Engineer: The target is the RelE/StbE family addiction module toxin from Enterococcus asini, and the sequence here may be one domain of it.

Target, numbered along the chain shown: MATIATSYTPFIATFFTKPTEETKLLDFIQTKLPIYVAQRSPKIKPVAGSQHLYELKVHIGADFYRLAYRYESNQIQALYLTKTLRKVHFDREVLRFLRSSS

Starting nanobody, also numbered straight along its chain: QVQLVESGGGLVQAGGSLKVSCAASGRTFRYLTLAWFRQAPGKEREFVSGINSNGNTYYADSVKGRFTISRDNTKNTVSLQMDSLKPEDTAVYYCAASNIFNGISVSPSEYNYWGQGTQVTVSS

Structure prediction before any mutation:
């Protein structure tokens, strides 16, 4: 009954230009991510230096990415996606992105 | 990038009907929540109706039972059929879209993309 409200930013909406990858990303955020969040999947890690930011690795096409999202008040907002897979680098990259985007 | 263009506005007699439509650009239309807002002179923009990506519809109390929202994901359009029109329905009607998969917002600040609006005038 209680469905987690899920949304995404314009950055996410325009990240992929190819229809196949675009569809896979948006379908993942719409259908899979809320399930992982609701189940407290061990694949989810916090973004260091933040209170409400989380991330997980996702496979799209031939590549792996890390997807950052905000989760608070039972709402998910997908924020950022990058091929940067090393955790320390990713966490800094996300925080830098959000500061320059605000 | 989503661009929205409204059409179908005009002058109609009270009790009449009118359909406004909104064409959207881009391949992400099916993931968007779409809404109609309206603004009468001297008033704030107010929510009229919305439809999310799951097809769930929402209506402001003032239009419930008279207006019907629908979407066509193959044509990238959202439409508002307005029946039993009253002079107080006179306004500029705006199409709006948000990157929300499920749920709805009545707040204009939650919408990322806006059309330029189409005038609907209901004469007595």
């Amino acid at each position: 009954m209680a469905t987690i409200a899920t949304s995404y930013t314009p950055f996410i909406a325009t990240f992929f230009t190819k229809p196949t990858e675009e569809t896979k990303l948006l379908d993942f955020i719409q259908t899979k991510l809320p399930i992982y969040v609701a189940q407290r999947s061990p694949k989810i890690k916090p973004v260091a230096g933040s209170q409400h930011l989380y991330e997980l690795k996702v496979h799209i096409g031939a590549d792996f990415y890390r997807l950052a999202y905000r989760y608070e008040s039972n709402q998910i907002q997908a924020l950022y996606l990058t091929k940067t897979l090393r955790k320390v680098h990713f966490d800094r990259e996300v925080l830098r992105f959000l500061r320059s985007s605000s | 990038q989503v661009q929205l263009v409204e059409s179908g506005g005009g002058l109609v007699q009270a009790g009449g009907s009118l359909k406004v439509s909104c064409a959207a650009s881009g391949r992400t239309f099916r993931y968007l929540t779409l809404a109609w807002f309206r603004q009468a002179p001297g008033k704030e923009r107010e929510f009229v109706s919305g439809i999310n990506s799951n097809g769930n519809t929402y209506y402001a109390d003032s239009v419930k039972g008279r207006f019907t929202i629908s979407r066509d994901n193959t044509k990238n359009t959202v439409s508002l059929q307005m029946d039993s029109l009253k002079p107080e329905d006179t306004a500029v009607y705006y199409c709006a879209a948000s990157n929300i998969f499920n749920g709805i917002s009545v707040s204009p600040s939650e919408y990322n993309y806006w059309g330029q609006g189409t005038q609907v005038t209901v004469s007595s």

Analyst: Every structure and every effect on binding discussed here is a plausible estimate computed by a structure prediction model; none of it has been measured.

Engineer: Trial 1 is Y31T, in the binder's CDR1. True or false: relative to the running best, which is the starting design, Y31T would favor binding to the target.

Analyst: False; it is predicted to disfavor binding, and by a lot. Tyr31 lies against the target's helix residues Leu26 and Asp27 and hydrogen-bonds to Asp27. With Thr31 the model can't settle on how the binder sits. Thr is much smaller and has no ring, which probably leaves Leu26 poorly covered. The starting design stays the running best.

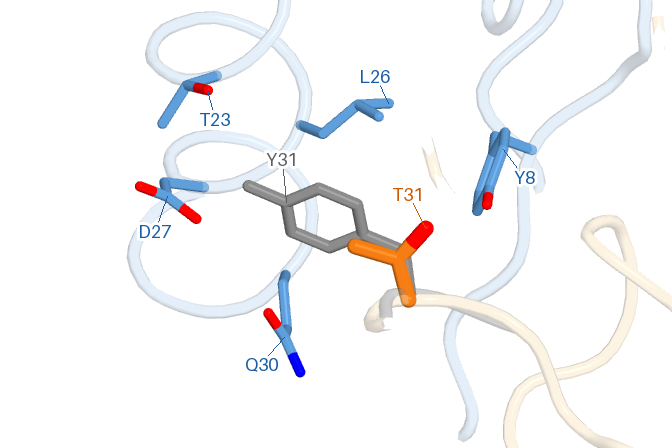
Y31T, with the old side chain in gray, the new one in orange and the target's Tyr8, Thr23, Leu26, Asp27 and Gln30 in blue, laid onto the earlier design's pose. Throughout, dashed lines are the polar contacts of just the one model drawn; the text goes by what most predictions agree on, which may be fewer bonds.

Engineer: Trial 2 keeps the ring but drops the hydroxyl: Y31F. Give me a call: keep, cut, or indifferent?

Analyst: Cut; predicted binding is far worse. Tyr31's contacts with the target's Leu26 and Asp27 give way to an uncertain placement. Phe can still cover Leu26, so the likely cost is the hydroxyl, the group that lets Tyr's side chain hydrogen-bond to Asp27.

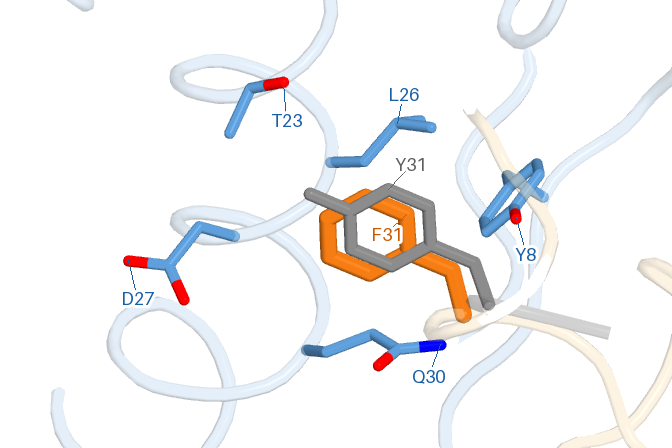
Y31F, with the target's Tyr8, Thr23, Leu26, Asp27 and Gln30.

Engineer: Trial 3 moves along CDR1 to R27S. With respect to the target, does this variant bind more tightly than the running best?

Analyst: No; binding is predicted to be much weaker. Arg27 makes a salt bridge with the target's Glu22, hydrogen-bonds to the backbone of Thr17 and rests against Pro19. With Ser27, no dependable pose emerges. Ser is short and uncharged, so it cannot replace the salt bridge, which plausibly explains the loss.

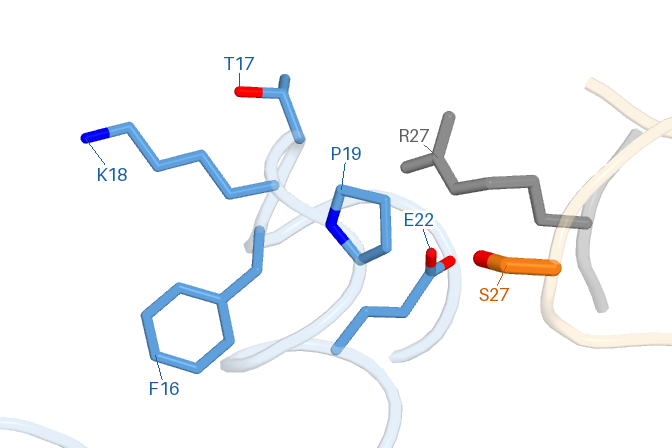
R27S, with the target's Phe16, Thr17, Lys18, Pro19 and Glu22.

Engineer: Trial 4 joins three mutations: R27K + N54E + F101S. If they were made, would you call the result a stronger or weaker binder?

Analyst: Weaker, by a wide margin, in the model's estimate. Before the change, Arg27 holds Glu22, Asn54 in CDR2 only grazes Gln30, and Phe101 in CDR3 covers the target's Thr6, Tyr8, Ile29 and Gln30 while its backbone pairs with Thr6. Afterwards none of the three has a reliable position. Swapping Phe for small, polar Ser may well hurt, but this trial can't divide the blame.

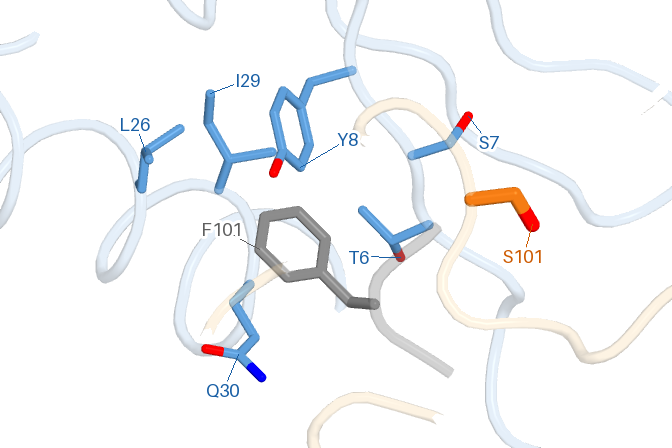
F101S, laid onto the earlier design's pose, with the target's Thr6, Ser7, Tyr8, Leu26, Ile29 and Gln30.

Engineer: Trial 5 is R30F, in CDR1. True or false: relative to the running best, it would favor binding to the target.

Analyst: False; it is predicted to disfavor binding strongly. Arg30 has only slight contact with the target's Thr23 and Asp27, and Phe30 leaves the model without a trustworthy pose. One possible reason is the loss of a positive charge near the negative Asp27.

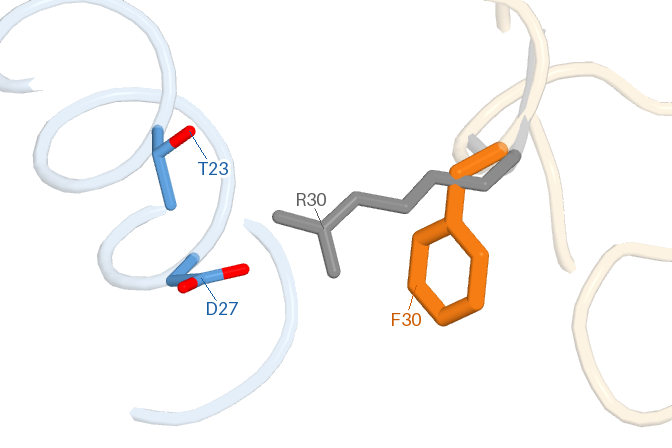
R30F, laid onto the earlier design's pose, with the target's Thr23 and Asp27.

Engineer: Trial 6 is N112R, late in CDR3. Keep, cut, or indifferent?

Analyst: Cut; binding is predicted to be far worse. Asn112 just brushes the target's Pro10, and with Arg112 the placement becomes unreliable. Arg is larger and charged, and Pro10 offers nothing to pair with that charge, so crowding is a reasonable guess.

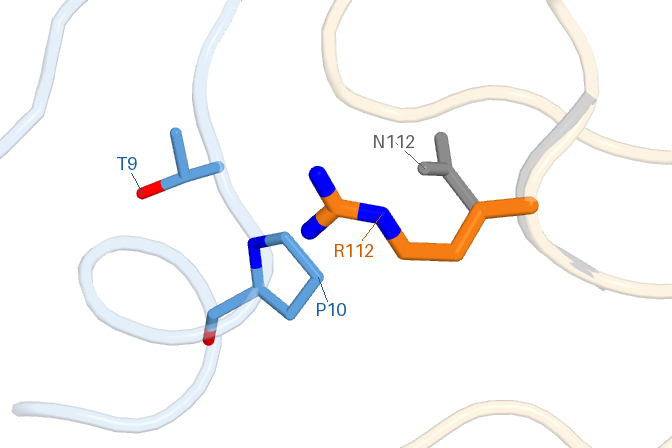
N112R, laid onto the earlier design's pose, with the target's Thr9 and Pro10.

Engineer: Trial 7 returns to CDR1 with Y31M. Does this variant bind the target more tightly than the running best?

Analyst: No; it is predicted to bind much more weakly. Tyr31's hold on the target's Leu26 and Asp27 is replaced by an unsettled pose. Met is greasy enough for Leu26, but it has neither a ring nor a hydroxyl to offer Asp27, which may be why it falls short.

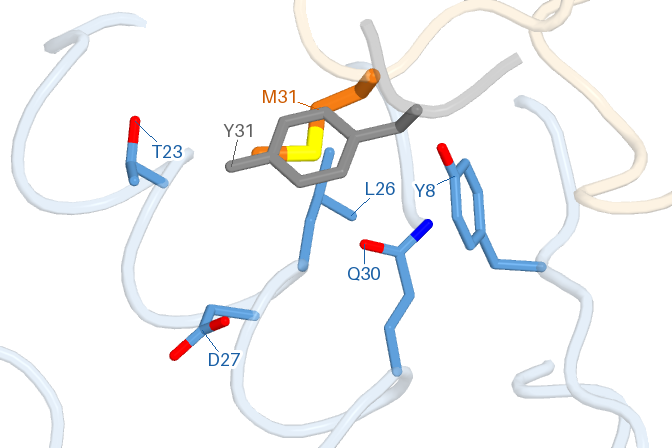
Y31M, with the target's Tyr8, Thr23, Leu26, Asp27 and Gln30.

Engineer: Trial 8 isolates R27K, which keeps the positive charge. Would you call the result a stronger or weaker binder?

Analyst: Weaker, by prediction, though the drop is plain rather than large. Arg27's links to the target's Thr17, Pro19 and Glu22 are no longer modelled with confidence once Lys is there. Lys keeps the charge but has fewer groups for hydrogen bonding, so it may not serve Glu22 and Thr17 together.

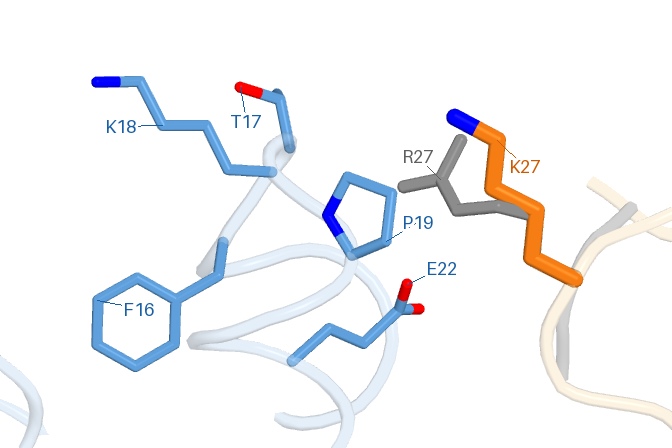
R27K, with the target's Phe16, Thr17, Lys18, Pro19 and Glu22.

Engineer: Trial 9 enlarges the ring in CDR3: F101W. True or false: relative to the running best, it would favor binding.

Analyst: False; the prediction is that it disfavors binding, and heavily. Phe101 nestles among the target's Thr6, Tyr8, Ile29 and Gln30. Trp101 is also aromatic, yet the model loses its grip on the pose. The space is probably too tight for the bigger ring.

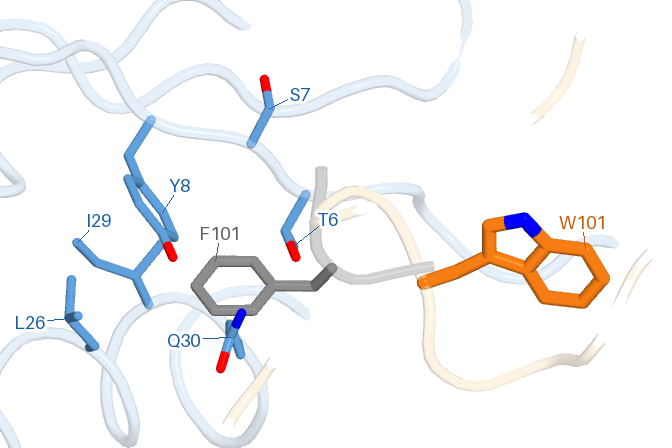
F101W, with the target's Thr6, Ser7, Tyr8, Leu26, Ile29 and Gln30.

Engineer: Trial 10 is Y31F + N99H + I100S, so Phe31 comes back with two CDR3 changes. Keep, cut, or indifferent?

Analyst: Keep; predicted binding improves, and all three mutations carry forward. Phe31 now touches the target's Thr23, Leu26 and Asp27, and its backbone hydrogen-bonds to Tyr8. Position 99 keeps its backbone pairing with Tyr8, and where Asn99 touched only Tyr8, His99 also reaches Pro10. Position 100 stays peripheral, near Thr6 and Ser7, with Ser100 now close to Tyr8 as well. Y31F alone fared badly, so its partners seem to matter, but nothing here separates His99 from Ser100.

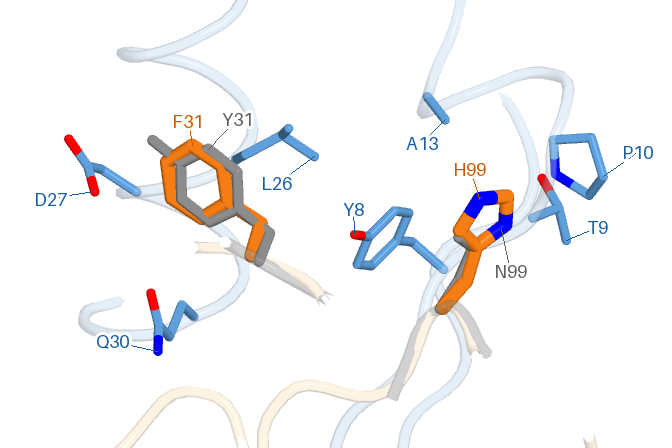
Y31F and N99H, with the target's Tyr8, Thr9, Pro10, Ala13, Leu26, Asp27 and Gln30.

Engineer: Trial 11 builds on that design with S53T, in CDR2. Does this variant bind the target more tightly than the running best?

Analyst: Yes, it is predicted to bind more tightly, and Thr53 is carried forward. Ser53 hydrogen-bonds to the target's Gln30, and Thr53 does the same. Both have a hydroxyl, and Thr adds a methyl group, but the listed contacts don't show where the gain comes from.

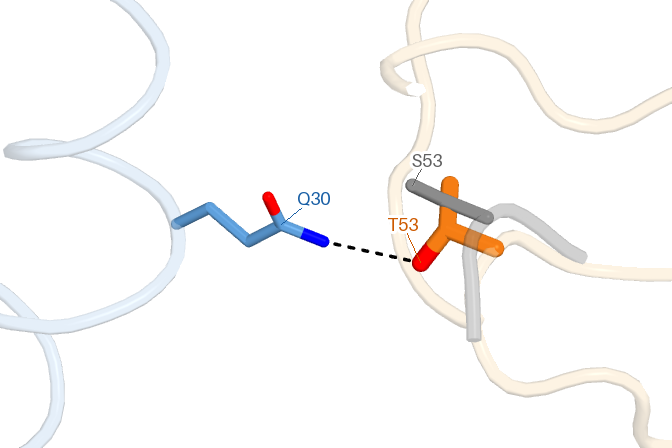
S53T, with the target's Gln30.

Engineer: Trial 12 is N102S, in CDR3. Would it make a stronger or weaker binder?

Analyst: Weaker, the model suggests. Asn102's side chain hydrogen-bonds to the backbone of the target's Thr6; Ser102 merely skims Ala5 and Thr6. Ser is shorter, so it probably can't make the same bond. Arg30 of the binder gains a salt bridge with the target's Asp27, but that doesn't make up the difference. Asn102 stays.

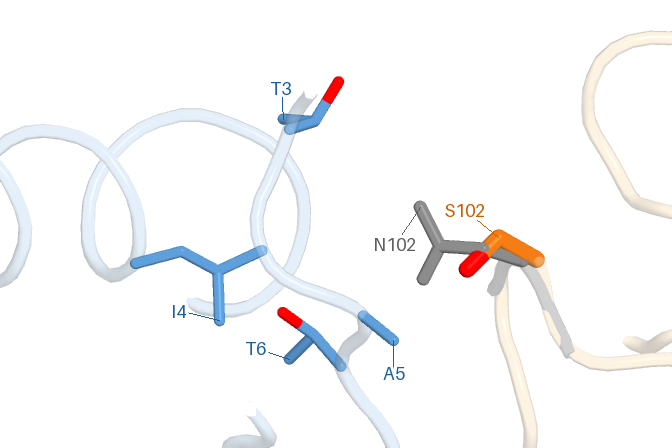
N102S, with the target's Thr3, Ile4, Ala5 and Thr6.

Engineer: Trial 13 changes three neighbors in CDR3: S100G + F101Y + N102P. True or false: relative to the running best, this would favor binding to the target.

Analyst: False; it is predicted to disfavor binding by a wide margin. Ser100 and Gly100 both make only light contact. Phe101 touches Thr6, Tyr8, Ile29 and Gln30, whereas Tyr101 keeps its backbone bonding to Thr6 but covers only Gln30. Pro102 leans on Thr3 and Ala5 and, lacking Asn's side-chain amide, loses the bond to Thr6's backbone. Elsewhere, the binder's Phe31 and His99 lose their backbone bonds to Tyr8, and Thr53 loses Gln30. The damage is shared, so no single mutation can be blamed.

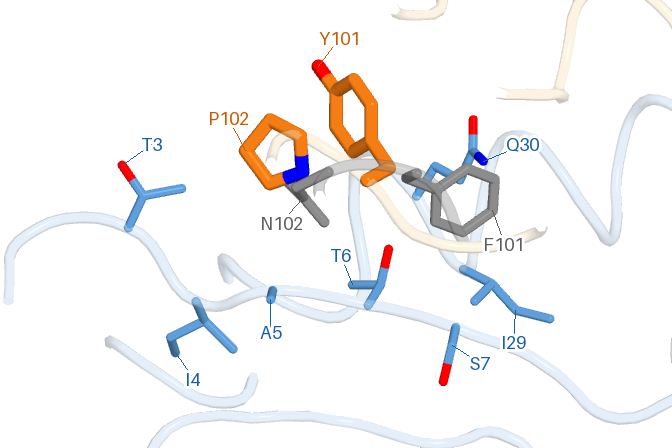
F101Y and N102P, with the target's Thr3, Ile4, Ala5, Thr6, Ser7, Ile29 and Gln30.

Engineer: Trial 14 is R27Q + L32G + F101R. Keep, cut, or indifferent?

Analyst: Cut; predicted binding is far worse. In the running best, Arg27 rests on the target's Pro19, Leu32 lies at the fringe near Tyr8, and Phe101 covers Thr6, Tyr8, Ile29 and Gln30. None of the replacements is placed with confidence. Putting a charged Arg where Phe meets Ile29 looks unfavorable, though the three effects can't be separated.

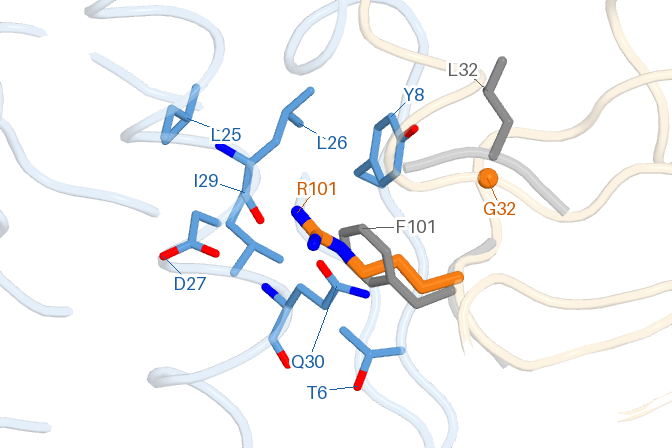
F101R and L32G, laid onto the earlier design's pose, with the target's Thr6, Tyr8, Leu25, Leu26, Asp27, Ile29 and Gln30.

Engineer: Trial 15 is P108E, in CDR3. Does this variant bind the target more tightly than the running best?

Analyst: No, binding is predicted to be essentially unchanged. Neither Pro108 nor Glu108 has lasting contact with the target, which fits a flat result. The running best stays as it is, with Pro108.

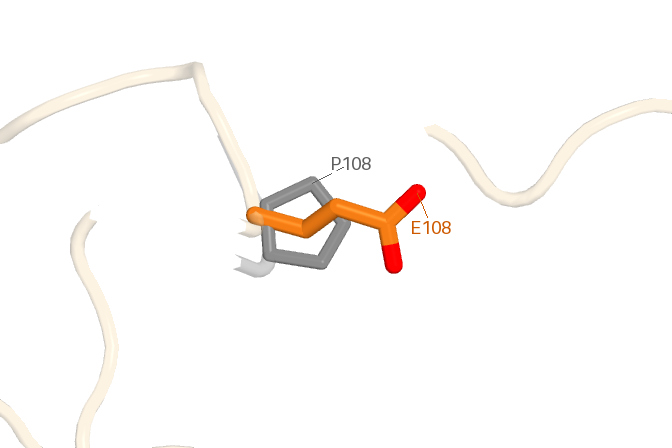
P108E, with no target residue close enough to be drawn.

Engineer: Trial 16 tests F101S by itself. Stronger or weaker binder?

Analyst: Weaker, and the predicted loss is large. Ser101 keeps the backbone pairing with the target's Thr6 and adds side-chain hydrogen bonds there, yet it no longer covers Tyr8 or Ile29. His99 also trades its backbone pairing with Tyr8 for a side-chain bond to that residue's backbone, and leaves Ala13. Extra polar bonds apparently don't repay the lost aromatic surface.

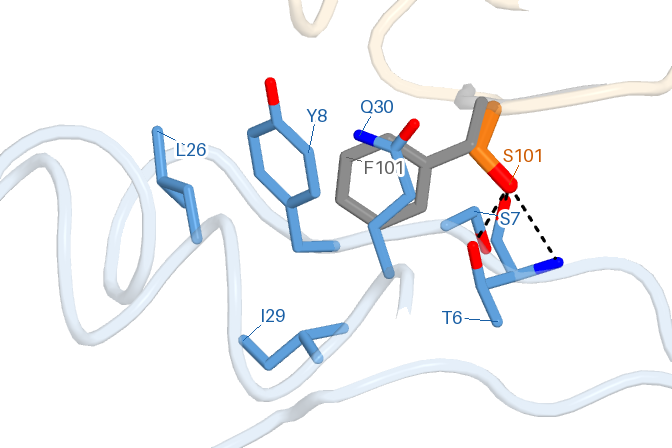
F101S, with the target's Thr6, Ser7, Tyr8, Leu26, Ile29 and Gln30.

Engineer: Trial 17 is S100R, next door. True or false: relative to the running best, it would favor binding to the target.

Analyst: False; it is predicted to disfavor binding. Ser100 and Arg100 both have just marginal contact with the target's Thr6, Ser7 and Tyr8, so the contacts don't explain the drop. The bulk and charge of Arg may be unwelcome there, but that is only a guess.

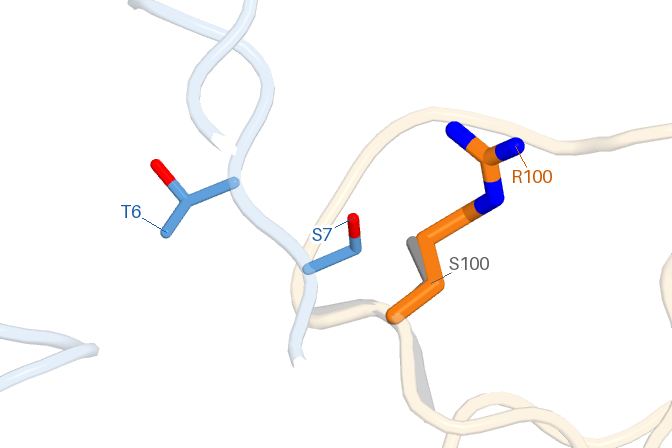
S100R, with the target's Thr6 and Ser7.

Engineer: Trial 18 is G103R, also in CDR3. Keep, cut, or indifferent?

Analyst: Keep; binding is predicted to improve, and Arg103 joins the running best. Neither Gly103 nor Arg103 has a steady contact with the target, so the modelled interface offers no explanation.

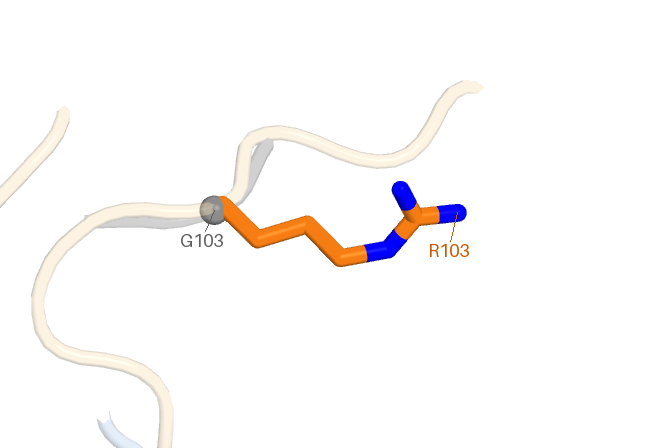
G103R, with no target residue close enough to be drawn.

Engineer: Trial 19 is F31L, in CDR1. Does this variant bind the target more tightly than the running best?

Analyst: No; binding is predicted to be much weaker. Leu31 keeps the backbone bond to Tyr8 and still meets Leu26, but gives up Phe31's contacts with Thr23 and Asp27. Leu is greasy but lacks the broad, flat ring, which likely accounts for the lost coverage.

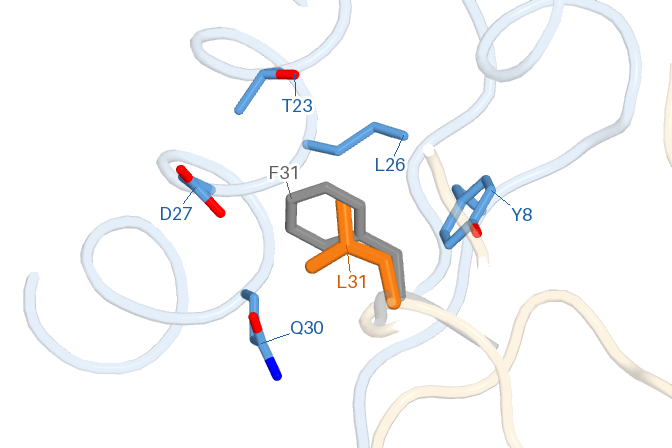
F31L, with the target's Tyr8, Thr23, Leu26, Asp27 and Gln30.

Engineer: Which design comes out on top, and how does it compare with the start?

Analyst: The running best after trial 18, which carries Y31F + N99H + I100S + S53T + G103R. It is predicted to bind far better than the starting design, with a confidently modelled interface.

Best design: QVQLVESGGGLVQAGGSLKVSCAASGRTFRFLTLAWFRQAPGKEREFVSGINTNGNTYYADSVKGRFTISRDNTKNTVSLQMDSLKPEDTAVYYCAASHSFNRISVSPSEYNYWGQGTQVTVSS

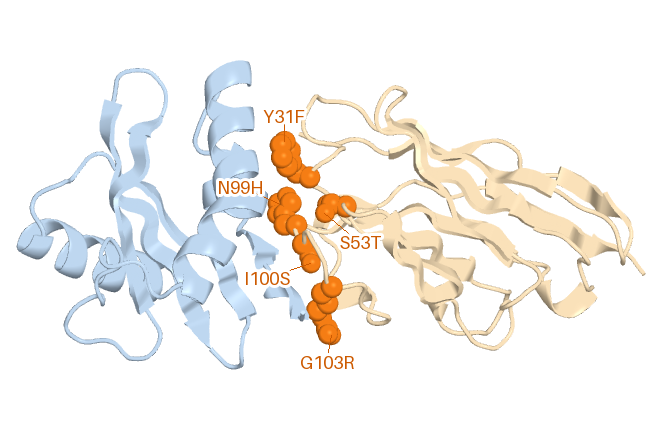
The whole final complex, with the target in pale blue, the binder in pale orange and the side chains that differ from the start as orange spheres.

Engineer: So what does this target want from a binder?

Analyst: The predictions favor an aromatic residue at 101, specifically Phe, set among the target's Thr6, Tyr8, Ile29 and Gln30. Ser and Trp each fail there alone, while Tyr and Arg were tried only in losing combinations.

Position 31 also favors a ring, over the target's Thr23, Leu26 and Asp27. Tyr suits the starting design; Phe suits the one with His99 and Ser100. Thr and Met fail in the first setting and Leu in the second.

Position 27 favors Arg, which can reach Glu22, Thr17 and Pro19; charge alone, as in Lys, isn't enough. Position 102 favors Asn, for its bond to Thr6's backbone. Position 53 favors a small hydroxyl residue facing Gln30, with Thr ahead of Ser. His99 extends contact to Pro10 and Ala13, but its own share of the gain is unproven.

What to avoid is trading the ring at 101 for polar bonds, putting Phe at 30, or putting Arg at 100 or 112. Arg at 103 is predicted to help for reasons the contacts don't reveal, so it is a result to note rather than a rule to extend.